The chemical problem at this site on ketohydroxyglutarate aldolase from Arthrobacter is that it mixes several kinds of surface. Its strands and loops put threonine and serine hydroxyls beside greasy methionine, valine, leucine and phenylalanine side chains, with charges of both signs among them. A binder has to cover the greasy parts without leaving polar groups unpaired. All the structures and binding effects I describe are computed predictions, not measurements.

Target sequence: MNFTVTVQDSHRSEIQDVAERLRARGLEVDRVLEAVGMITGSAPEDRQAELEAVDGVSSVDGEVRFLLPPPDSDIQ

Starting nanobody sequence: QVQLVESGGGLVQAGGSLRLSCAASGSIFSNNLVGWYRQAPGKQRELVAAITSKGKPRYADSVKGRFTLSRDNAKNTVYLQMNSLKPEDTAVYYCNVIFNRDYWGQGTQVTVSS

Modelled complex:
Amino acid sequence: MNFTVTVQDSHRSEIQDVAERLRARGLEVDRVLEAVGMITGSAPEDRQAELEAVDGVSSVDGEVRFLLPPPDSDIQ
Amino acid sequence: QVQLVESGGGLVQAGGSLRLSCAASGSIFSNNLVGWYRQAPGKQRELVAAITSKGKPRYADSVKGRFTLSRDNAKNTVYLQMNSLKPEDTAVYYCNVIFNRDYWGQGTQVTVSS
């Protein structure tokens, strides 16, 4: 499941530390969006509450993934 | 094939306002993190604002207090209200779902004259 983690304003300058704490709790980090204070990644759905408990996290939002096919894919 | 269409750019004097729109074919904005990026000549594309699927926006410090990001999921559209524009805001503006890296629209040119 894809998660968007919003970092507390007080922790935006240490967003990489927040990302490491999230990784330790099983988040496969995709992007650290430093400019806007968000971290994106994936984890099992049952990890959401554990991710919300990480120090420096304001909120965690689950996202349903509807991705475009890769542009150079030959797969139908 | 999903298309991303940015619009609403133009030439405006410093201190002016513009409202950008981004429409997508299909439902790619629903339940997804959507961002606005900008790219000035000779610079890399930078993320300036993002809004969660629940409508919670966040902004880069350079635009905070001047830009307002909103979404209308019924129209599969996001909007960027830009107030108090400065010459350094001059760029091509792009929208995208943050998880999508493969397709970009043509963008919409914003030019702020002093």
């Amino acid at each position: 499941m894809n998660f968007t983690v919003t970092v507390q304003d007080s922790h935006r300058s240490e967003i990489q530390d927040v990302a490491e704490r999230l990784r330790a709790r099983g988040l496969e980090v995709d992007r650290v969006l430093e400019a806007v204070g968000m971290i994106t990644g994936s984890a099992p759905e049952d990890r959401q509450a554990e991710l919300e408990a990480v120090d420096g996290v304001s909120s965690v939002d689950g996202e349903v993934r509807f991705l475009l096919p890769p542009p150079d894919s030959d797969i139908q | 094939q999903v298309q991303l269409v940015e619009s609403g750019g133009g030439l405006v004097q410093a201190g002016g306002s513009l409202r950008l729109s981004c429409a997508a074919s299909g439902s790619i904005f629903s339940n997804n993190l959507v961002g606005w990026y900008r790219q000035a000549p000779g610079k890399q594309r930078e993320l300036v604002a993002a809004i969660t699927s629940k409508g919670k926006p966040r902004y880069a410090d350079s635009v905070k207090g001047r830009f307002t990001l909103s979404r209308d999921n019924a129209k599969n559209t996001v909007y960027l209200q830009m107030n108090s524009l400065k010459p350094e805001d001059t760029a091509v503006y792009y929208c995208n779902v943050i998880f999508n890296r493969d397709y970009w629209g043509q963008g919409t040119q914003v030019t702020v004259s002093s």

Numbering runs sequentially along each chain and follows no antibody scheme. In the starting model, the nanobody's CDR1 meets target Thr4, Met38 and Val64, its CDR2 reaches target Thr6, Asp9 and Ser59, and its CDR3 covers target Arg31, Thr40 and Leu68. Each mutant is built on the working design, the best so far, and its changes are dropped unless I say otherwise.

The way I see it, the first mutant, L33F, T52I, R58N and R101V, is a large predicted loss for binding. No reliable complex emerges, so I can only say what is put at risk. Binder Leu33 rests against target Thr4 and Met38, while binder Arg58 lies across target Thr6, Val36 and Met38, hydrogen-bonds to the Val7 backbone and pairs with Asp9. Asparagine can match neither that reach nor that charge, but any of the changes could be responsible.

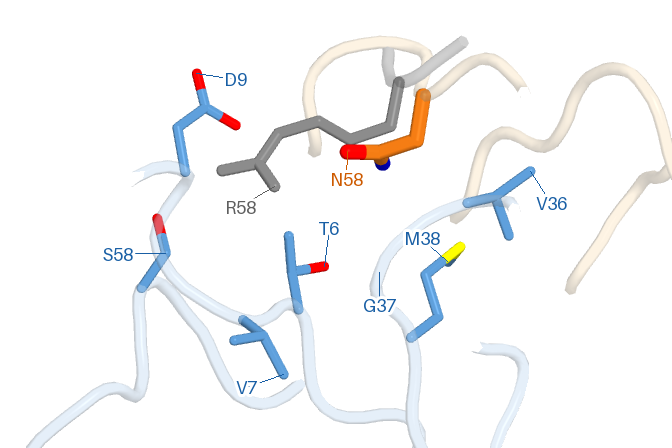
The R58N change near target Thr6, Asp9, Val36 and Met38, with the old side chain gray, the new one orange and target residues blue. In every panel, a dashed line is a polar contact in that particular model; some don't hold up in repeat predictions, and the text doesn't count them.

Next come K56H and R58G in CDR2, and the predicted verdict is stabilizing. Where binder Lys56 hydrogen-bonded to target Ser59, histidine leans against that serine and bonds to target Asp61. Glycine gives up the arginine's salt bridge, but also removes a positive charge from beside target Arg12. Meanwhile, binder Ala50 gains contact with target Met38, and binder Thr52 touches target Thr4 and bonds to Asp61. I suspect that shedding the long side chain lets CDR2 settle closer, though the two changes share the credit. This becomes the working design.

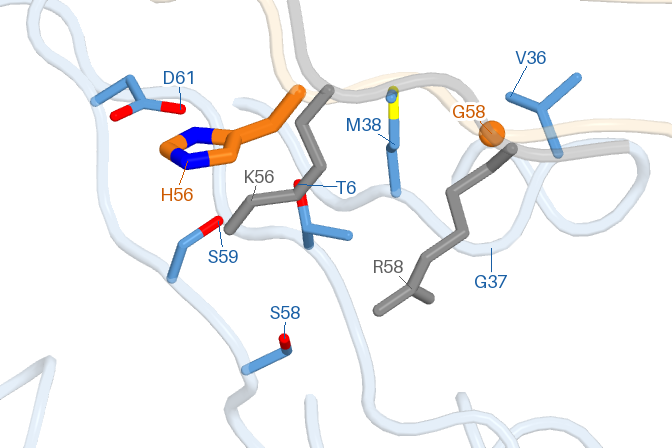
R58G and K56H beside target Val36, Met38, Ser59 and Asp61.

In the S53T and H56S mutant, the modelled grip on the target is weaker than in the working design. Threonine keeps binder Ser53's hydrogen bonds to the target Gly62 backbone and to Glu63, but the one made by its own backbone to Glu63 disappears. Serine at binder position 56 still bonds to target Asp61, yet no longer lies against Ser59. A hydroxyl apparently supplies only part of what the histidine ring offers.

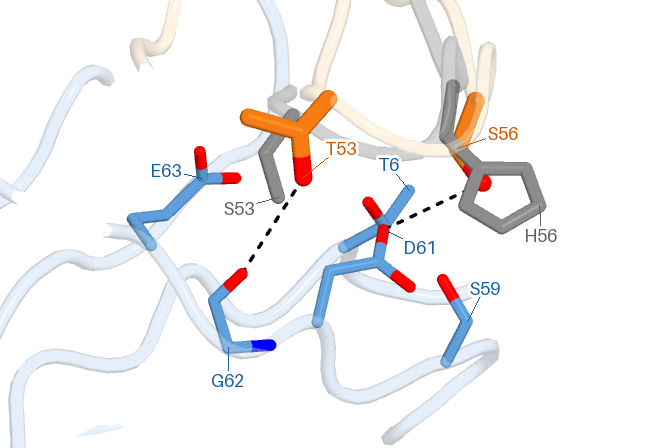
H56S and S53T with target Ser59, Asp61, Gly62 and Glu63.

Together, S53K, H56Y, Y59I and N100L render the binder far less sticky in the prediction. Lysine holds the target Gly62 backbone but lets go of Glu63, despite its complementary charge. Tyrosine at 56 keeps the contact with target Ser59 and forfeits the bond to Asp61. Binder position 59 loses its backbone bond to target Arg12, and binder Asn31 comes away from target Val64. A new contact between binder Leu100 and target Phe66 seems poor compensation for so much lost hydrogen bonding.

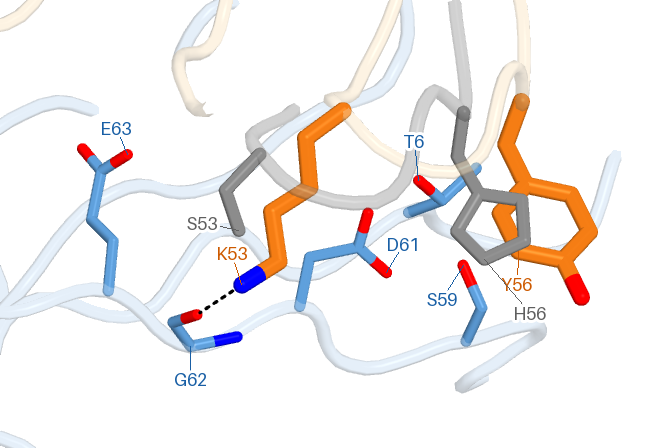
H56Y and S53K alongside target Ser59, Asp61, Gly62 and Glu63.

For G58F, I98L, F99D and N100F, predicted binding deteriorates sharply, and the model finds no convincing placement. In the working design, binder Ile98 touches target Leu33 and bonds through its backbone to Arg31, while binder Phe99 lies against target Thr40 and Arg65. Aspartate puts a charge where that ring was, and phenylalanine at 58 may crowd target Val36 and Met38. Neither explanation is tested separately.

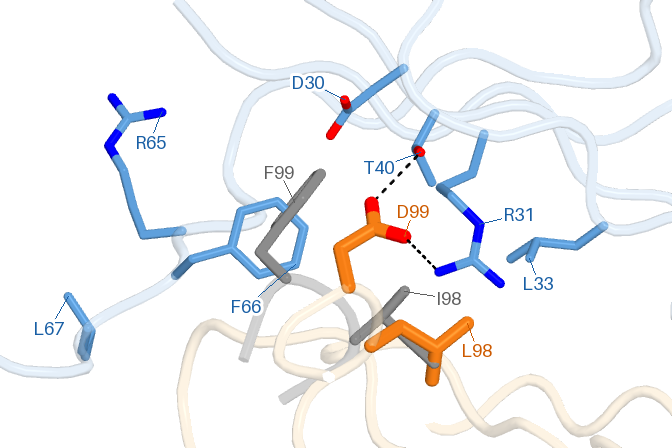
F99D and I98L near target Arg31, Leu33, Thr40 and Arg65.

I read N32K, A50H, N100F and Y103L as a heavy loss in predicted binding, again without a trustworthy complex. Binder Asn32 had bonded to the target Val64 backbone, and binder Tyr103 had covered target Leu68, Pro69 and Pro70. Binder Ala50 fits against target Val36 and Met38, where a larger, more polar histidine could be hard to accommodate, but that is only a guess.

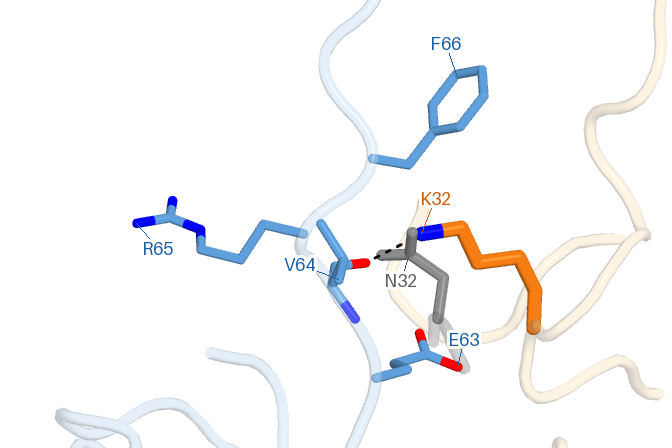
N32K beside target Glu63, Val64, Arg65 and Phe66.

With I28V, S53R, N96D and R101K, the computed effect is destabilizing. Shortening binder Ile28 in CDR1 keeps target Phe66 within reach but loses Leu68. Arginine at 53, like lysine before it, retains the bond to the target Gly62 backbone and abandons Glu63. Binder Asp96 and Lys101 find no lasting partner, and binder Ile98 loses its backbone bond to target Arg31. An opposite charge nearby seems no substitute for the serine's fit.

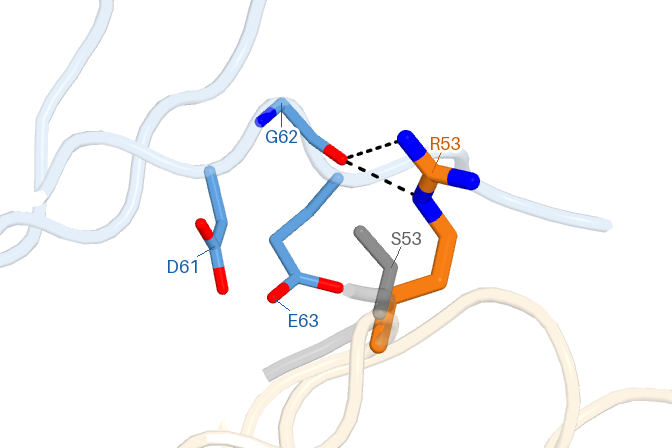
S53R with target Asp61, Gly62 and Glu63.

The L33V, G58T, V97S and F99L mutant is expected to hold the target much more weakly than the working design. Locally it looks reasonable: binder Val33 touches target Thr4, Met38 and Glu63, binder Thr58 bonds to the target Val36 backbone, and binder Ser97 reaches target Phe66. However, leucine at 99 loses target Arg65, and binder Ala50, Thr52 and His56 lose contact with target Val36, Thr4 and Ser59, respectively. A side chain at 58 may be propping CDR2 away from the surface.

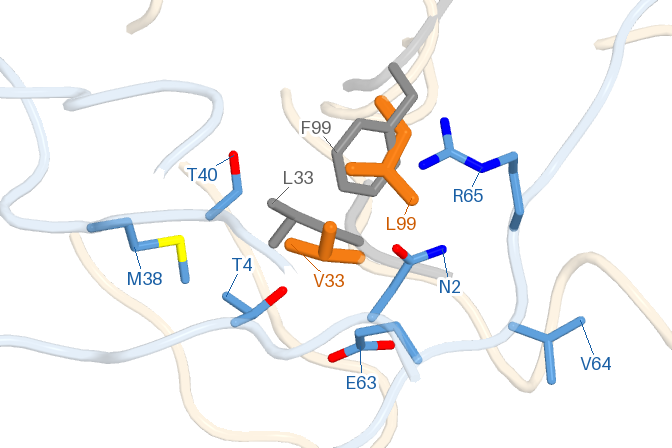
L33V and F99L among target Thr4, Met38, Thr40, Glu63 and Arg65.

Combining N32Y, P57S, N100Y and Y103E leaves the modelled binder about as sticky as before. Tyrosine at 32 trades a hydrogen bond to the target Val64 backbone for contact with Val64 and Phe66, a natural setting for a ring. Glutamate at 103 gives up target Leu68, Pro69 and Pro70, while binder positions 57 and 100 remain marginal. Either these exchanges cancel or none matters much.

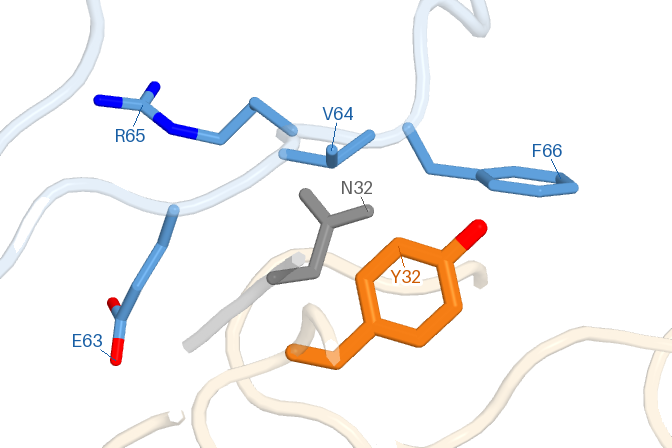
N32Y next to target Val64 and Phe66.

With N31S, L33I, P57I and G58D, binding is predicted to fall steeply. Binder Ser31 and Ile33 still touch target Val64 and Thr4, but their backbone hydrogen bonds to target Val64 and Glu63 are gone. Aspartate at 58 forms a salt bridge with target Arg12 while sitting close to the like charge of Asp9, and binder His56 slips off target Ser59. With both signs present, this patch may repel a charge as readily as attract it.

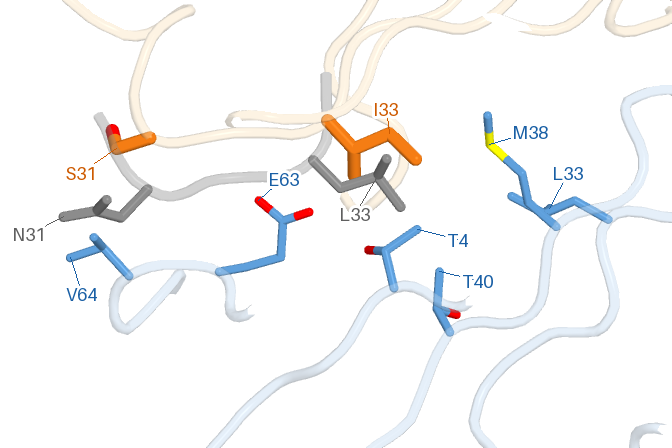
L33I and N31S near target Thr4, Met38, Glu63 and Val64.

To my eye, H56L with F99G is a loss for predicted binding. Leucine cannot hydrogen-bond to target Asp61 and only grazes Ser59, while glycine removes the ring that lay against target Thr40 and Arg65. The disturbance spreads, as binder Asn31 leaves target Val64 and binder Ser53 loses the target Gly62 backbone. Serine, tyrosine and leucine at 56 each miss part of the histidine's role, which suggests that both its shape and its polarity count.

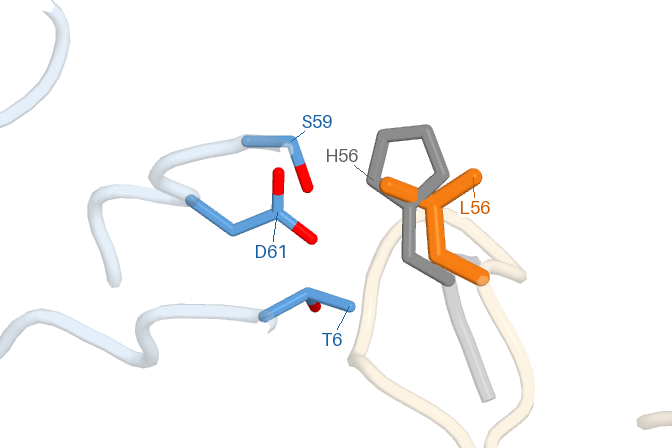
H56L with target Thr6, Ser59 and Asp61.

The computed verdict on N31W and L33T is neutral. Tryptophan stays against target Val64, though the backbone pairing there is lost. Threonine keeps binder Leu33's contact with target Thr4 and its backbone bond to Glu63, and adds hydrogen bonds to both residues, so this spot can accept a hydroxyl. Those gains may be offset elsewhere, including by a broken salt bridge between binder framework Lys64 and target Asp9.

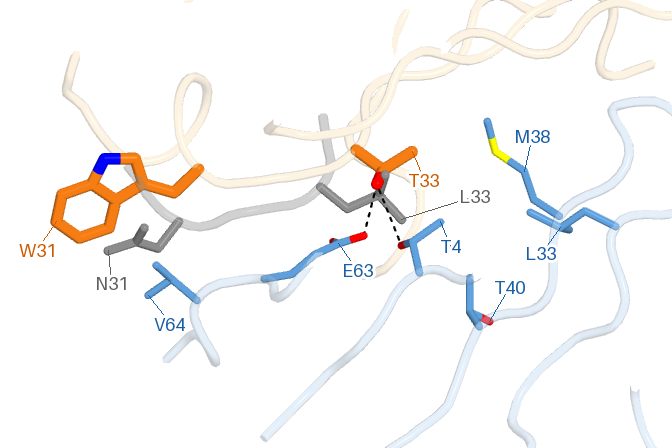
L33T and N31W beside target Thr4, Glu63 and Val64.

In the N31P, N32H, L33I and G58S mutant, the predicted association is far weaker than in the working design. Proline has no amide hydrogen and restricts the backbone, and binder position 31 loses both its pairing and its contact with target Val64. Binder His32 reaches target Phe66 but loses the bond to Val64, while binder Ile33 keeps Thr4 and Glu63. With serine at 58, binder Ala50 and Thr52 lose target Val36 and Thr4, just as they did with threonine there.

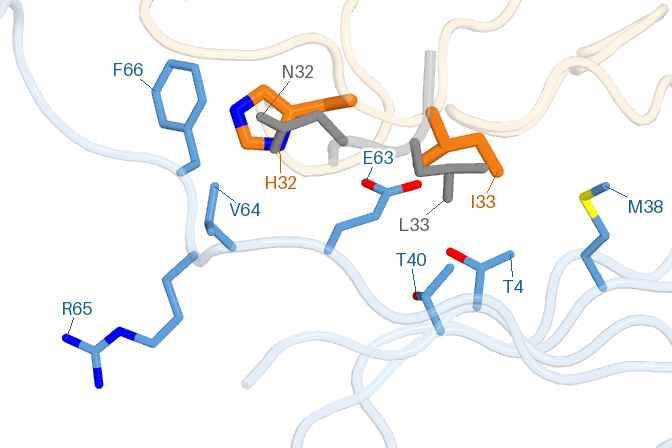
L33I and N32H near target Thr4, Glu63, Val64 and Phe66.

The set N32Y, K54G, P57A and F99S makes the binder no more or less sticky in the model. Binder Tyr32 again covers target Val64 and Phe66, and binder Val97 gains contact with Phe66 too. Glycine at 54 largely gives up target Asp61, and serine at 99 vacates target Thr40 and Arg65. Binder Phe99 thus appears dispensable, at least when other contacts form around target Phe66.

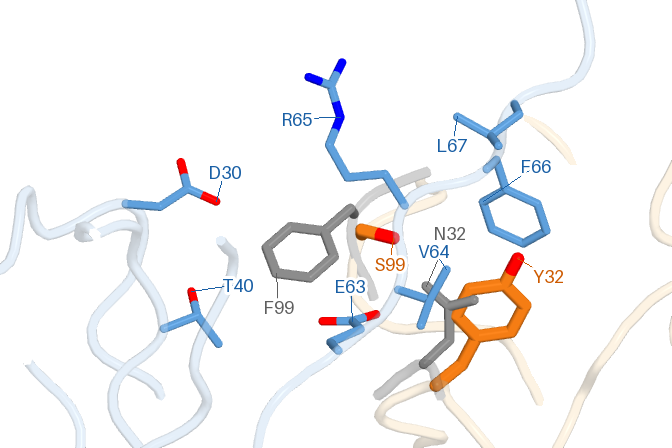
N32Y and F99S with target Thr40, Val64, Arg65 and Phe66.

For L33S and I98F, predicted binding stays essentially unchanged. Serine at 33 hydrogen-bonds to target Thr4 and Glu63, as threonine did. Phenylalanine at 98 retains the backbone bond to target Arg31 and spreads beyond target Leu33 onto Thr4, Met38 and Thr40, perhaps using room that the smaller serine leaves. The wider contact brings no net gain, and binder Lys64 again loses its salt bridge with target Asp9.

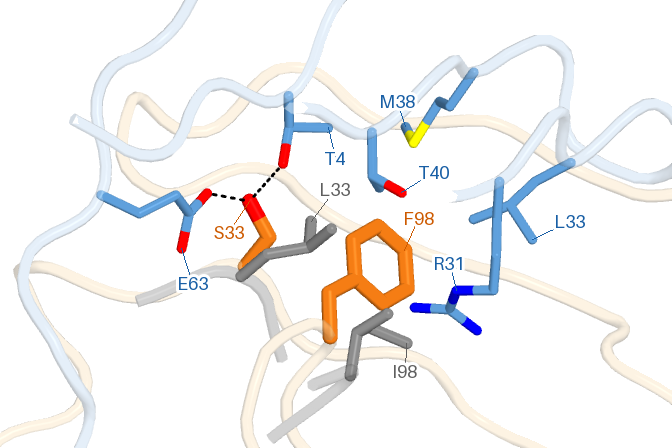
I98F and L33S among target Thr4, Leu33, Met38, Thr40 and Glu63.

As I see it, I28F, S53R, N100D and R101K amount to a large predicted loss. Phenylalanine at 28 only brushes target Phe66 and Leu67, where isoleucine fitted against Phe66 and Leu68. Binder Arg53 once more fails to engage target Glu63, and binder Asp100 and Lys101 make no consistent contact. The earlier mutant sharing S53R and R101K suffered less, so I28F or N100D may add to the damage, although the contacts do not settle which.

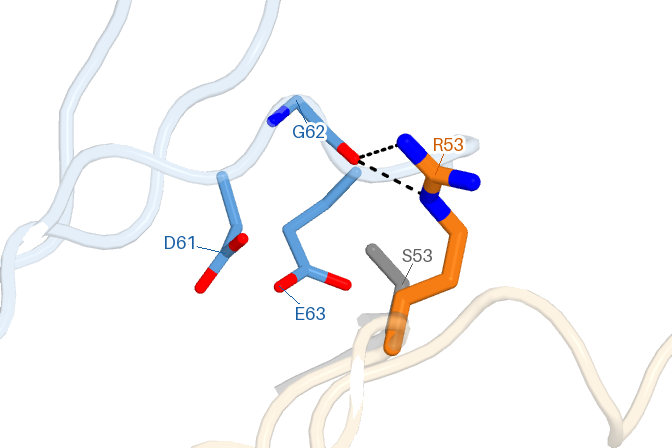
S53R beside target Asp61, Gly62 and Glu63.

The combination N31Y, N32F, K54G and R101H is predicted to stabilize binding. Binder Tyr31 lies against target Val64 and, unlike tryptophan, preserves the backbone pairing. Binder Phe32 exchanges the asparagine's hydrogen bond for contact with target Val64 and Phe66. Histidine at 101 removes a positive charge from beside target Arg31, while glycine at 54 loosens the contact with target Asp61. Binder Ser53 loses its side-chain bond to target Glu63 but keeps its backbone one. I infer that covering the hydrophobic patch with the backbone pairing intact helps, though no change is isolated. All four are carried forward.

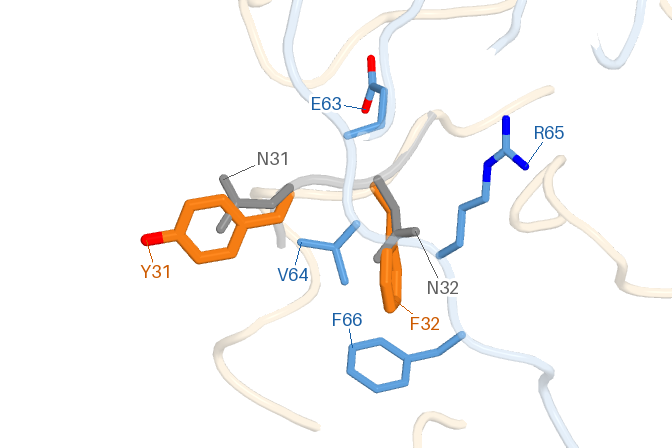
N32F and N31Y with target Glu63, Val64, Arg65 and Phe66.

That mutant is the best design overall. It carries N31Y, N32F, K54G, K56H, R58G and R101H, has a confidently modelled interface and is predicted to bind far better than the starting nanobody.

Final sequence: QVQLVESGGGLVQAGGSLRLSCAASGSIFSYFLVGWYRQAPGKQRELVAAITSGGHPGYADSVKGRFTLSRDNAKNTVYLQMNSLKPEDTAVYYCNVIFNHDYWGQGTQVTVSS

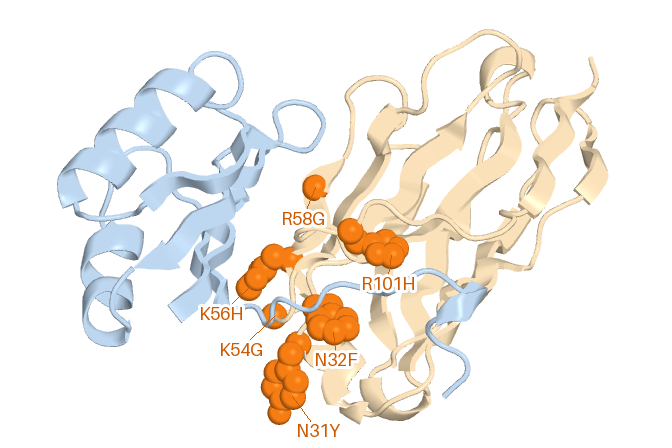
The whole final complex, with the target pale blue, the binder pale orange and side chains that differ from the start as orange spheres.

For this target, the predictions favor a binder that follows the stretch from target Ser59 to Phe66 closely. In CDR1, that means aromatic side chains at 31 and 32 over target Val64 and Phe66, with Ile28 alongside and the backbone bonds to Val64 and Glu63 preserved. Binder position 33, facing target Thr4, takes leucine or a small hydroxyl side chain. In CDR2, they favor compact residues: Ala50 against target Val36 and Met38, Thr52 and His56 bonding to target Asp61, Ser53 at target Gly62 and Glu63, and glycine at 58. In CDR3, a hydrophobic residue at 98 covers target Leu33, while Phe99 and Tyr103 make contacts that can be traded away.

What the predictions suggest avoiding is a long basic residue at 53, a replacement for His56, a side chain restored at 58, or proline at 31, bearing in mind that each was tried alongside other changes. Extra bulk or a new salt bridge does not appear to pay when the neighboring contacts loosen.